Nanobody design against a phage protein from Bacillales

The target is a phage protein from Bacillales.

Target sequence, possibly a single domain: MLEEIDGAKVIKYTETDEFGFIEYEDGEKKDILTLAICNYDNKEEYYLFACDKQFNVLGDTLHGSVEEAMDFAKRYYEKEMIDWK

Starting nanobody, numbered sequentially along the chain: DVQLVESGGGLVNPGGSLRLSCAASGRSVSDFATGWFRQAPGKEREFVVAISPNGRTKDAVSLEGRFTISRDNAKNTVYLQINSLRPEDTAVYYCASGGPFFSGRRISPDQFRYWGQGTLVTVSS

The predicted pose of the binder on its target:
Amino acid sequence: MLEEIDGAKVIKYTETDEFGFIEYEDGEKKDILTLAICNYDNKEEYYLFACDKQFNVLGDTLHGSVEEAMDFAKRYYEKEMIDWK
Amino acid sequence: DVQLVESGGGLVNPGGSLRLSCAASGRSVSDFATGWFRQAPGKEREFVVAISPNGRTKDAVSLEGRFTISRDNAKNTVYLQINSLRPEDTAVYYCASGGPFFSGRRISPDQFRYWGQGTLVTVSS
């Protein structure tokens, strides 16, 4: 069971899916294969992490609620539906 | 809606230092990746430095660490410290926010939704 990412408690996450990729200046690409919504305790602060298949963090944004983070993910990653676990 | 207002630009001598400010309103500066871009005359807007919501930073490698970003959440303000100023640093400096942060990728203007009006930094030759 996935419990923490980057020291933050996992609230929601996805299974492996196609969310896009990051292309580096040397031409290397890393796929965004999972997403997670996490909280660092004691705050109404919810991080949306863009991750690889092993949930290594590739990027983040901060949101005021889990619902906000989920809505942002649909818009930003251009998904009609995201299966949050 | 996020509004960003830059300040602190001006005329400086080569080798000097300058601190720019970006005051935000509407949302917290920690809600999104926030950073600095610059545009010299006749050139495209280029990435300088950014800070992620959780405090990670990335700077443009070509700037050799002379540019440092910091954030003061209590004042809802992001700062750019520019050291060892050179004439080629002359540009309009823009604050930008509303973006995701991808630490291993080139950060581009298209990733940011909110922009300030810019502040001019001139380094005498």

All structures and binding effects described here are computed predictions and would need to be confirmed by experiment.

Design 1, D31Y+N54R, is superior to the start by the score and becomes the incumbent. The starting nanobody has no reliable placement on the target, but this design does. In CDR1, Tyr31 lies against target Leu62 and His63 and forms a main-chain hydrogen bond with Leu62. In CDR2, Arg54 makes salt bridges to target Asp6 and Asp60, hydrogen bonds to Tyr40 and rests on Tyr47 and Phe49. Arginine's flat, positive end plausibly suits this acidic and aromatic patch, though the gain belongs to the two changes together.

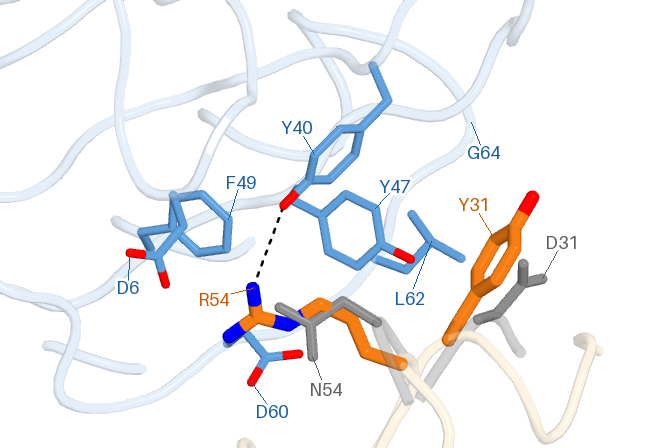
D31Y+N54R, with old side chains in gray, new ones in orange and target residues, including Asp6, Tyr47, Asp60 and Leu62, in blue. These views use one predicted model apiece and draw its polar contacts as dashes; the description keeps to bonds found in a majority of the models.

Design 2 adds S28A+F32H in CDR1 and is superior by the score, so both changes stay. Binder position 28 has no lasting contact as either serine or alanine. Phe32 lay against target Phe72, whereas His32 rests on target Thr61. In CDR3, Pro100 now meets target Phe72 and Phe102 reaches target Leu58, while binder Arg54 loses its salt bridge to Asp60. The smaller histidine may give CDR3 room to settle, but its effect is not isolated.

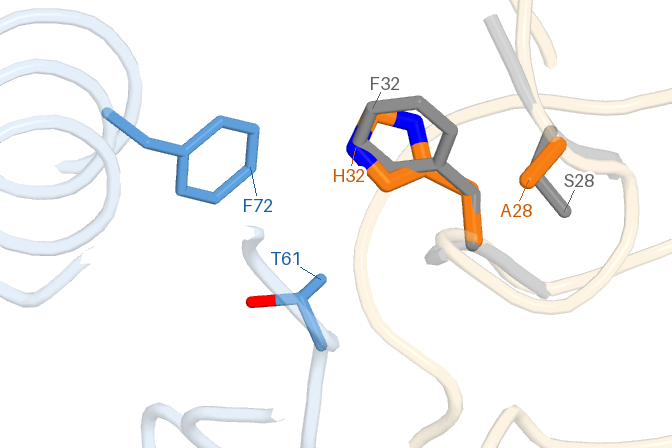
S28A+F32H, shown with target Thr61 and Phe72.

With S103A+R105G in CDR3, design 3 is about level with the incumbent, which stays in place. Ser103 only grazed target Tyr24 and Leu58, and Ala103 forms a main-chain hydrogen bond with Leu58. Gly105 keeps just a trace of the contact Arg105 had with target Ile22. Elsewhere, binder Tyr31 reaches target Gly64, Arg54 regains target Asp60, and Arg106 pairs its backbone with that of target Glu23. The contacts just gained by binder Pro100 and Phe102 disappear, so gains and losses may cancel.

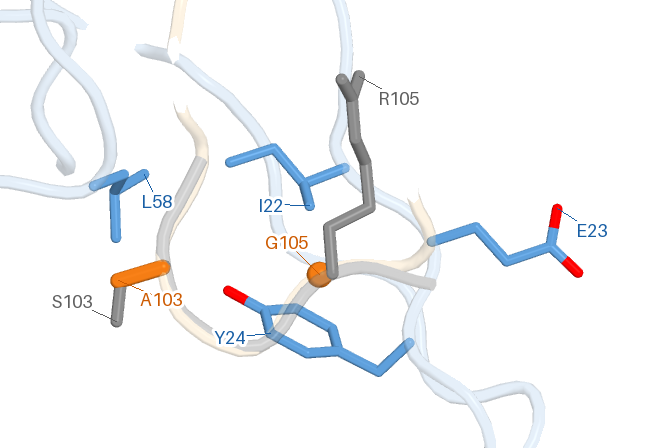
S103A+R105G beside target Ile22, Glu23, Tyr24 and Leu58.

Design 4 carries R113D alone and is far superior by the score, making it the new incumbent. This CDR3 position has no persistent contact with the target before or after. The visible difference is in CDR1, where Tyr31 now lies against target Glu45 and hydrogen bonds to it. The contacts do not explain how the charge reversal helps; an indirect effect on loop shape is one possibility.

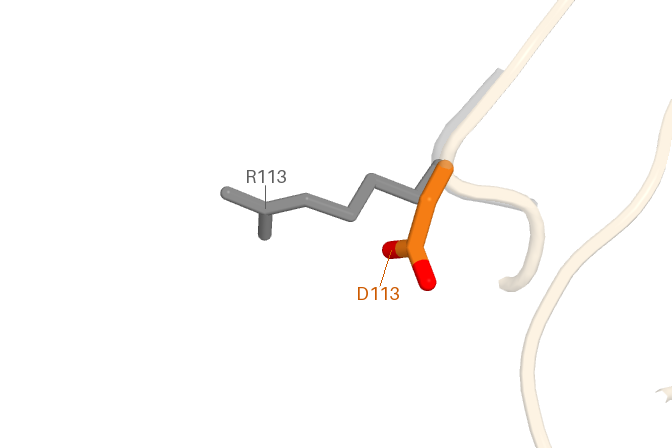
R113D, with no target residue near enough to be drawn.

R54V+F102L leaves design 5 far inferior by the score. Binder Val54 sits against target Tyr40, Tyr47 and Asp60 and keeps a backbone hydrogen bond to Asp60, but lacks arginine's salt bridge to Asp6 and contact with Phe49. Binder Phe102 covered a hydrophobic patch of target Ile22, Ile32, Ala50, Leu58 and Gly59, of which Leu102 reaches only Ile22. Binder Ser52 gains a hydrogen bond to target Asp60, while CDR1 loses target Glu45 and Thr61. Either smaller side chain could account for the drop.

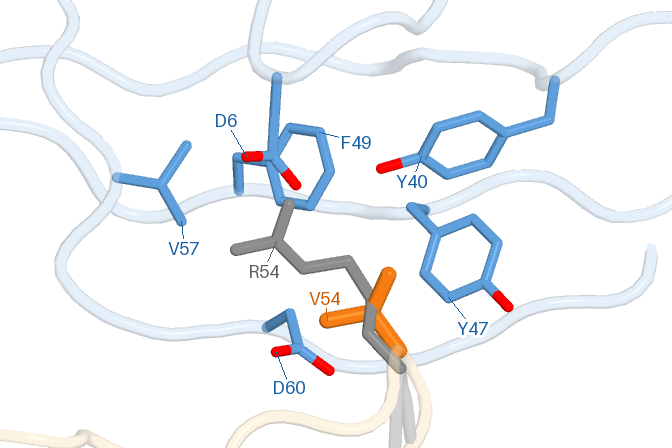
R54V among target Asp6, Tyr40, Tyr47, Phe49 and Asp60.

Design 6, Y31F+S52R, is far inferior to the incumbent by the score. The nanobody can no longer be placed with confidence, so only the old contacts offer clues. Phenylalanine lacks the hydroxyl with which Tyr31 presumably bonds to target Glu45. In CDR2, Ser52 only brushed target Asp60, and arginine may be too bulky there despite its complementary charge. The two effects cannot be separated.

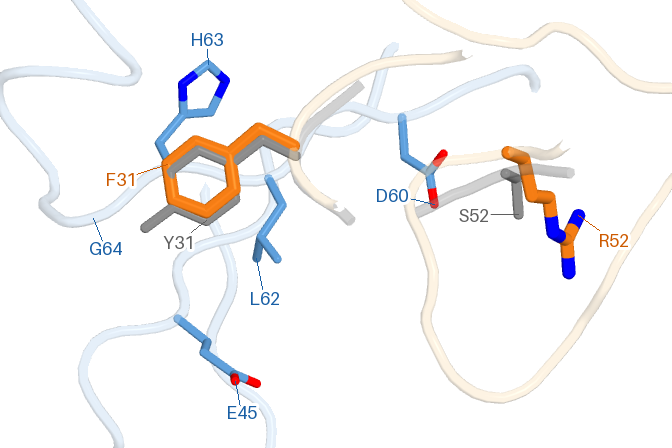
Y31F+S52R with target Glu45, Asp60, Leu62 and His63.

The single change P100R makes design 7 inferior by a wide margin. In the incumbent, Pro100 of CDR3 nestles against target Thr61 and the helix residues Phe72 and Tyr76. With arginine, no dependable binding arrangement is predicted. A long, charged side chain probably fits this largely aromatic surface poorly, and the loop may also miss proline's rigidity.

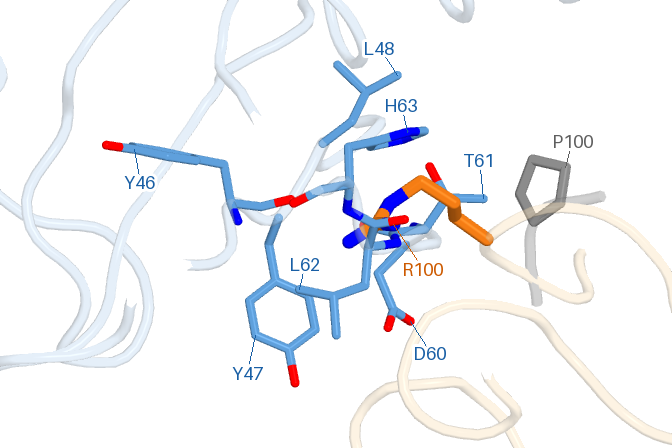
P100R laid onto the incumbent's pose, near target Tyr47, Leu48, Asp60 and Thr61.

Design 8 restores a starting residue with Y31D and is far inferior by the score. Binder Tyr31 lay along target Glu45, Leu62 and His63, and without it the position of the whole nanobody becomes uncertain. Aspartate removes the ring and would put a negative charge near target Glu45. Because this change comes alone, it shows that the incumbent depends on what occupies position 31.

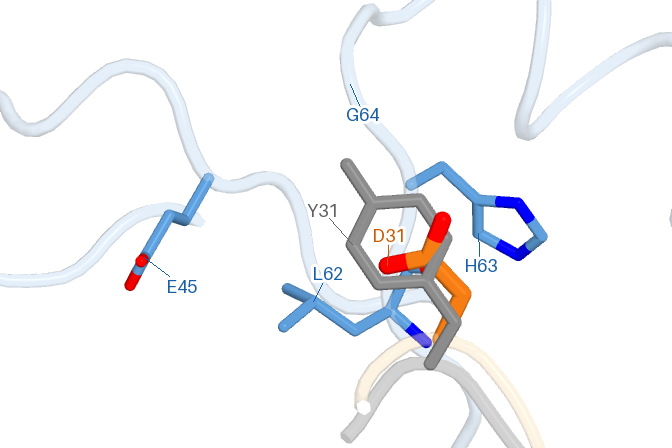
Y31D next to target Glu45, Leu62, His63 and Gly64.

In design 9, H32N+R54L proves greatly inferior by the score. Binder Asn32 only skims target Thr61, on which His32 rested. Binder Leu54 lies against target Tyr40, Tyr47, Phe49 and Asp60 and keeps the backbone hydrogen bond to Asp60, but cannot form the salt bridge to Asp6. Binder Tyr31 also loses target Glu45. As with valine, hydrophobic contact at position 54 seems not to replace the charge, although both designs include a second change.

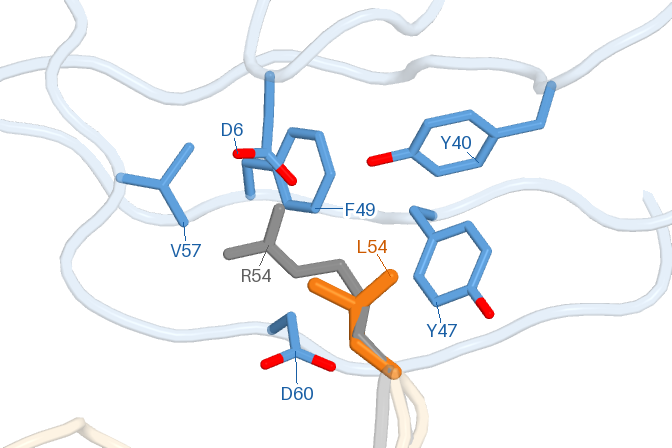
R54L surrounded by target Asp6, Tyr40, Tyr47, Phe49 and Asp60.

Design 10 takes F102L by itself, and by the score it is far inferior. Binder Leu102 again touches only target Ile22, giving up Ile32, Ala50, Leu58 and Gly59. Binder Arg54 gains a salt bridge to target Asp60, and Tyr31 no longer lies against target Glu45. This change is therefore enough to cause a large drop without R54V. The patch appears to need the breadth and reach of a phenyl ring as well as hydrophobicity.

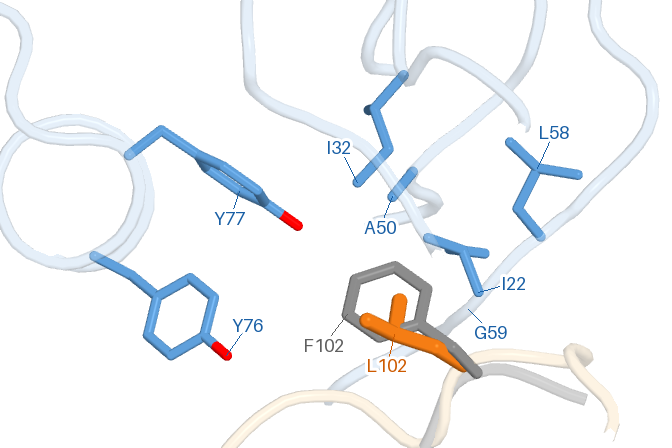
F102L with target Ile22, Ile32, Ala50, Leu58 and Gly59.

P53N+P100N, design 11, is also far inferior by the score. Pro53 in CDR2 sat against target Asp60 and Thr61, and Pro100 in CDR3 against target Thr61, Phe72 and Tyr76. With both replaced, the prediction yields no trustworthy complex. Asparagine is more polar and more flexible than proline, so both packing and loop shape may suffer, but the share due to position 53 is unknown.

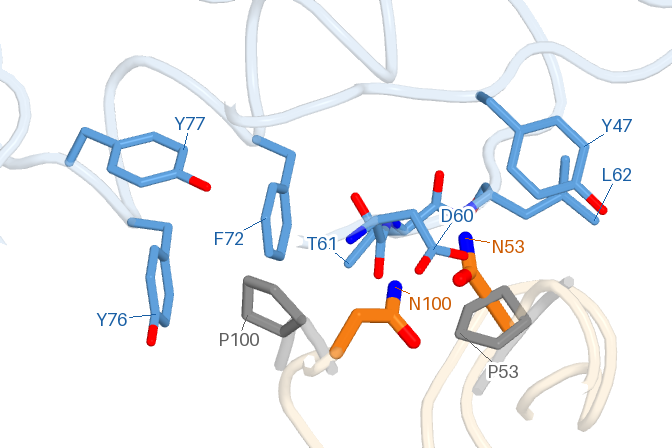
P53N+P100N laid onto the incumbent's pose, with target Asp60, Thr61, Phe72 and Tyr76.

Design 12 introduces Y31N and comes out far inferior by the score. Binder Asn31 keeps the main-chain hydrogen bond with target Leu62, but loses tyrosine's hydrogen bond to Glu45 and its packing against Glu45, Leu62 and His63. Binder His32 leaves target Thr61, and the salt bridge from binder Lys58 to target Glu25 breaks. New contacts from binder Arg54 to target Tyr40 and binder Arg105 to target Tyr24 do not compensate. Since a neutral residue also fares badly, charge repulsion is unlikely to be the whole explanation for Y31D.

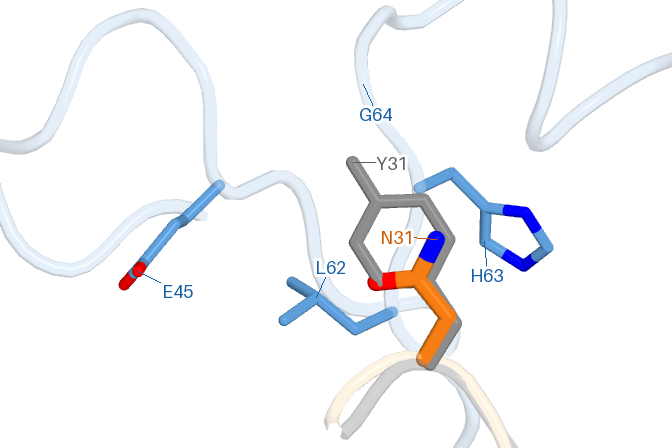
Y31N beside target Glu45, Leu62, His63 and Gly64.

With P100F, design 13 is much inferior to the incumbent by the score. Binder Phe100 retains proline's contacts with target Thr61, Phe72 and Tyr76 and adds Leu48, Ala50, Gly59, Asp60 and Tyr77. Binder Arg54 also gains the salt bridge to target Asp60. In CDR1, however, Tyr31 parts from target Glu45 and His32 from target Thr61. The large ring may wedge into the interface and displace CDR1, so that extra contact at one position costs useful contact at others.

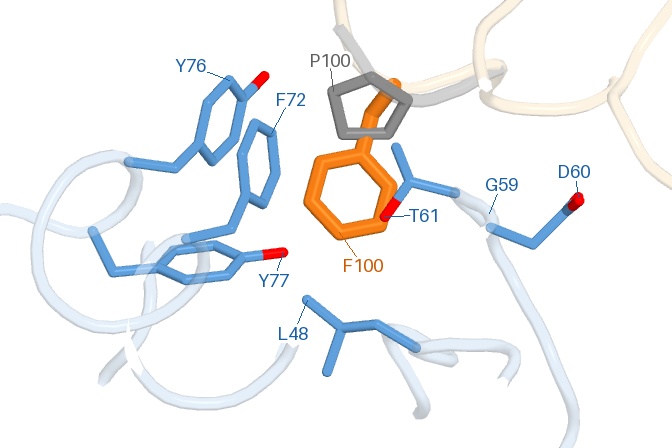
P100F among target Leu48, Thr61, Phe72, Tyr76 and Tyr77.

Design 14, S103A alone, is roughly equal to the incumbent by the score and is not kept. Here binder Ser103 has a main-chain hydrogen bond with target Leu58, while Ala103 makes only glancing contact. This reverses the pattern of design 3, which suggests that the bond comes and goes with small shifts of the loop and does not depend on the serine hydroxyl.

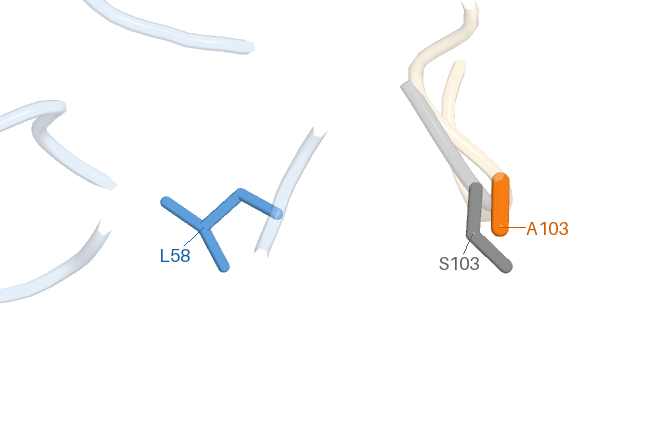
S103A alongside target Leu58.

The pair K58Y+F102Y renders design 15 far inferior by the score, and no convincing placement remains. Tyrosine at CDR2 position 58 cannot reproduce the salt bridge from Lys58 to target Glu25. At binder position 102, it would bring a hydroxyl into the nonpolar patch around target Ile22, Ile32 and Ala50, where it might lack a hydrogen-bond partner. Either change or both could be responsible.

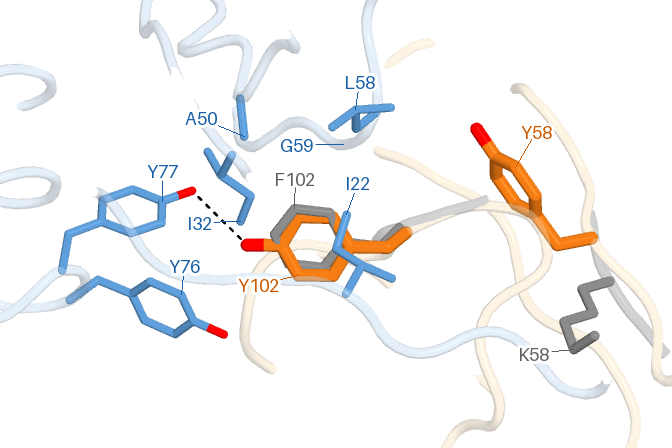
K58Y+F102Y, shown with target Ile22, Ile32, Ala50, Leu58 and Gly59.

Design 16 makes the CDR2 change S52G and is far superior by the score, replacing the incumbent. Ser52 had only marginal contact with target Asp60, and Gly52 has no regular contact at all. Nearby, binder Arg54 trades its backbone hydrogen bond to target Asp60 for a salt bridge, while keeping the one to Asp6. In CDR3, Arg106 gains packing and a salt bridge with target Glu23. Glycine's small size or backbone freedom may let the loops seat better, which would also be consistent with the poor result of the design containing S52R.

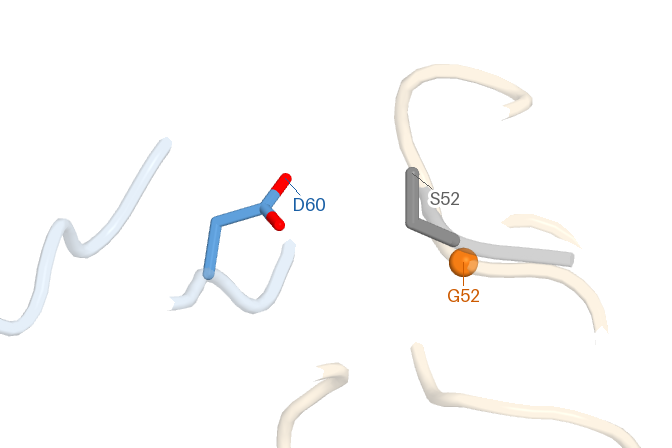
S52G next to target Asp60.

Design 16 is the best overall. It carries S28A+D31Y+F32H+S52G+N54R+R113D, is far superior to the start by the score, and has a confidently predicted interface.

Final sequence: DVQLVESGGGLVNPGGSLRLSCAASGRAVSYHATGWFRQAPGKEREFVVAIGPRGRTKDAVSLEGRFTISRDNAKNTVYLQINSLRPEDTAVYYCASGGPFFSGRRISPDQFDYWGQGTLVTVSS

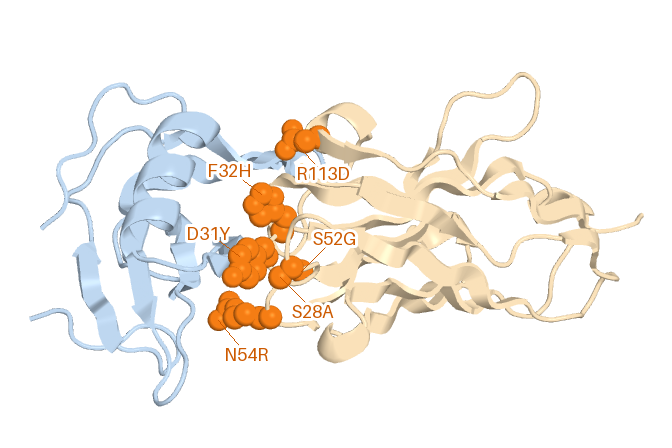
The whole final complex, with the target in pale blue, the binder in pale orange and side chains that differ from the start as orange spheres.

The predictions favor a binder that follows the target strand from Leu58 to His63, with main-chain hydrogen bonds from binder Tyr31, Phe101 and Ser103 to target Leu62, Asp60 and Leu58, respectively. Single changes give the firmest support to three binder side chains. Position 31 needs tyrosine, which lies on target Leu62 and His63 and bonds to Glu45. Position 100 needs a compact proline against target Thr61, Phe72 and Tyr76, and position 102 needs phenylalanine on the hydrophobic patch around target Ile22, Ile32 and Leu58. Binder His32 and Pro53 add packing at target Thr61, though neither is tested alone.

Around this core, the predictions favor positive side chains facing the target's acids: binder Arg54 at Asp6 and Asp60, binder Lys58 at Glu25, and binder Arg106 at Glu23. That preference rests on modelled contacts and, for the first two, on paired changes. Binder Gly52 and Asp113 are strongly favored despite making no steady contact, while position 103 accepts serine or alanine. The changes to avoid are short polar residues at 31, bulky residues at 100 and leucine at 102, along with, less certainly, loss of the positive charge at 54 or 58 and a large side chain at 52.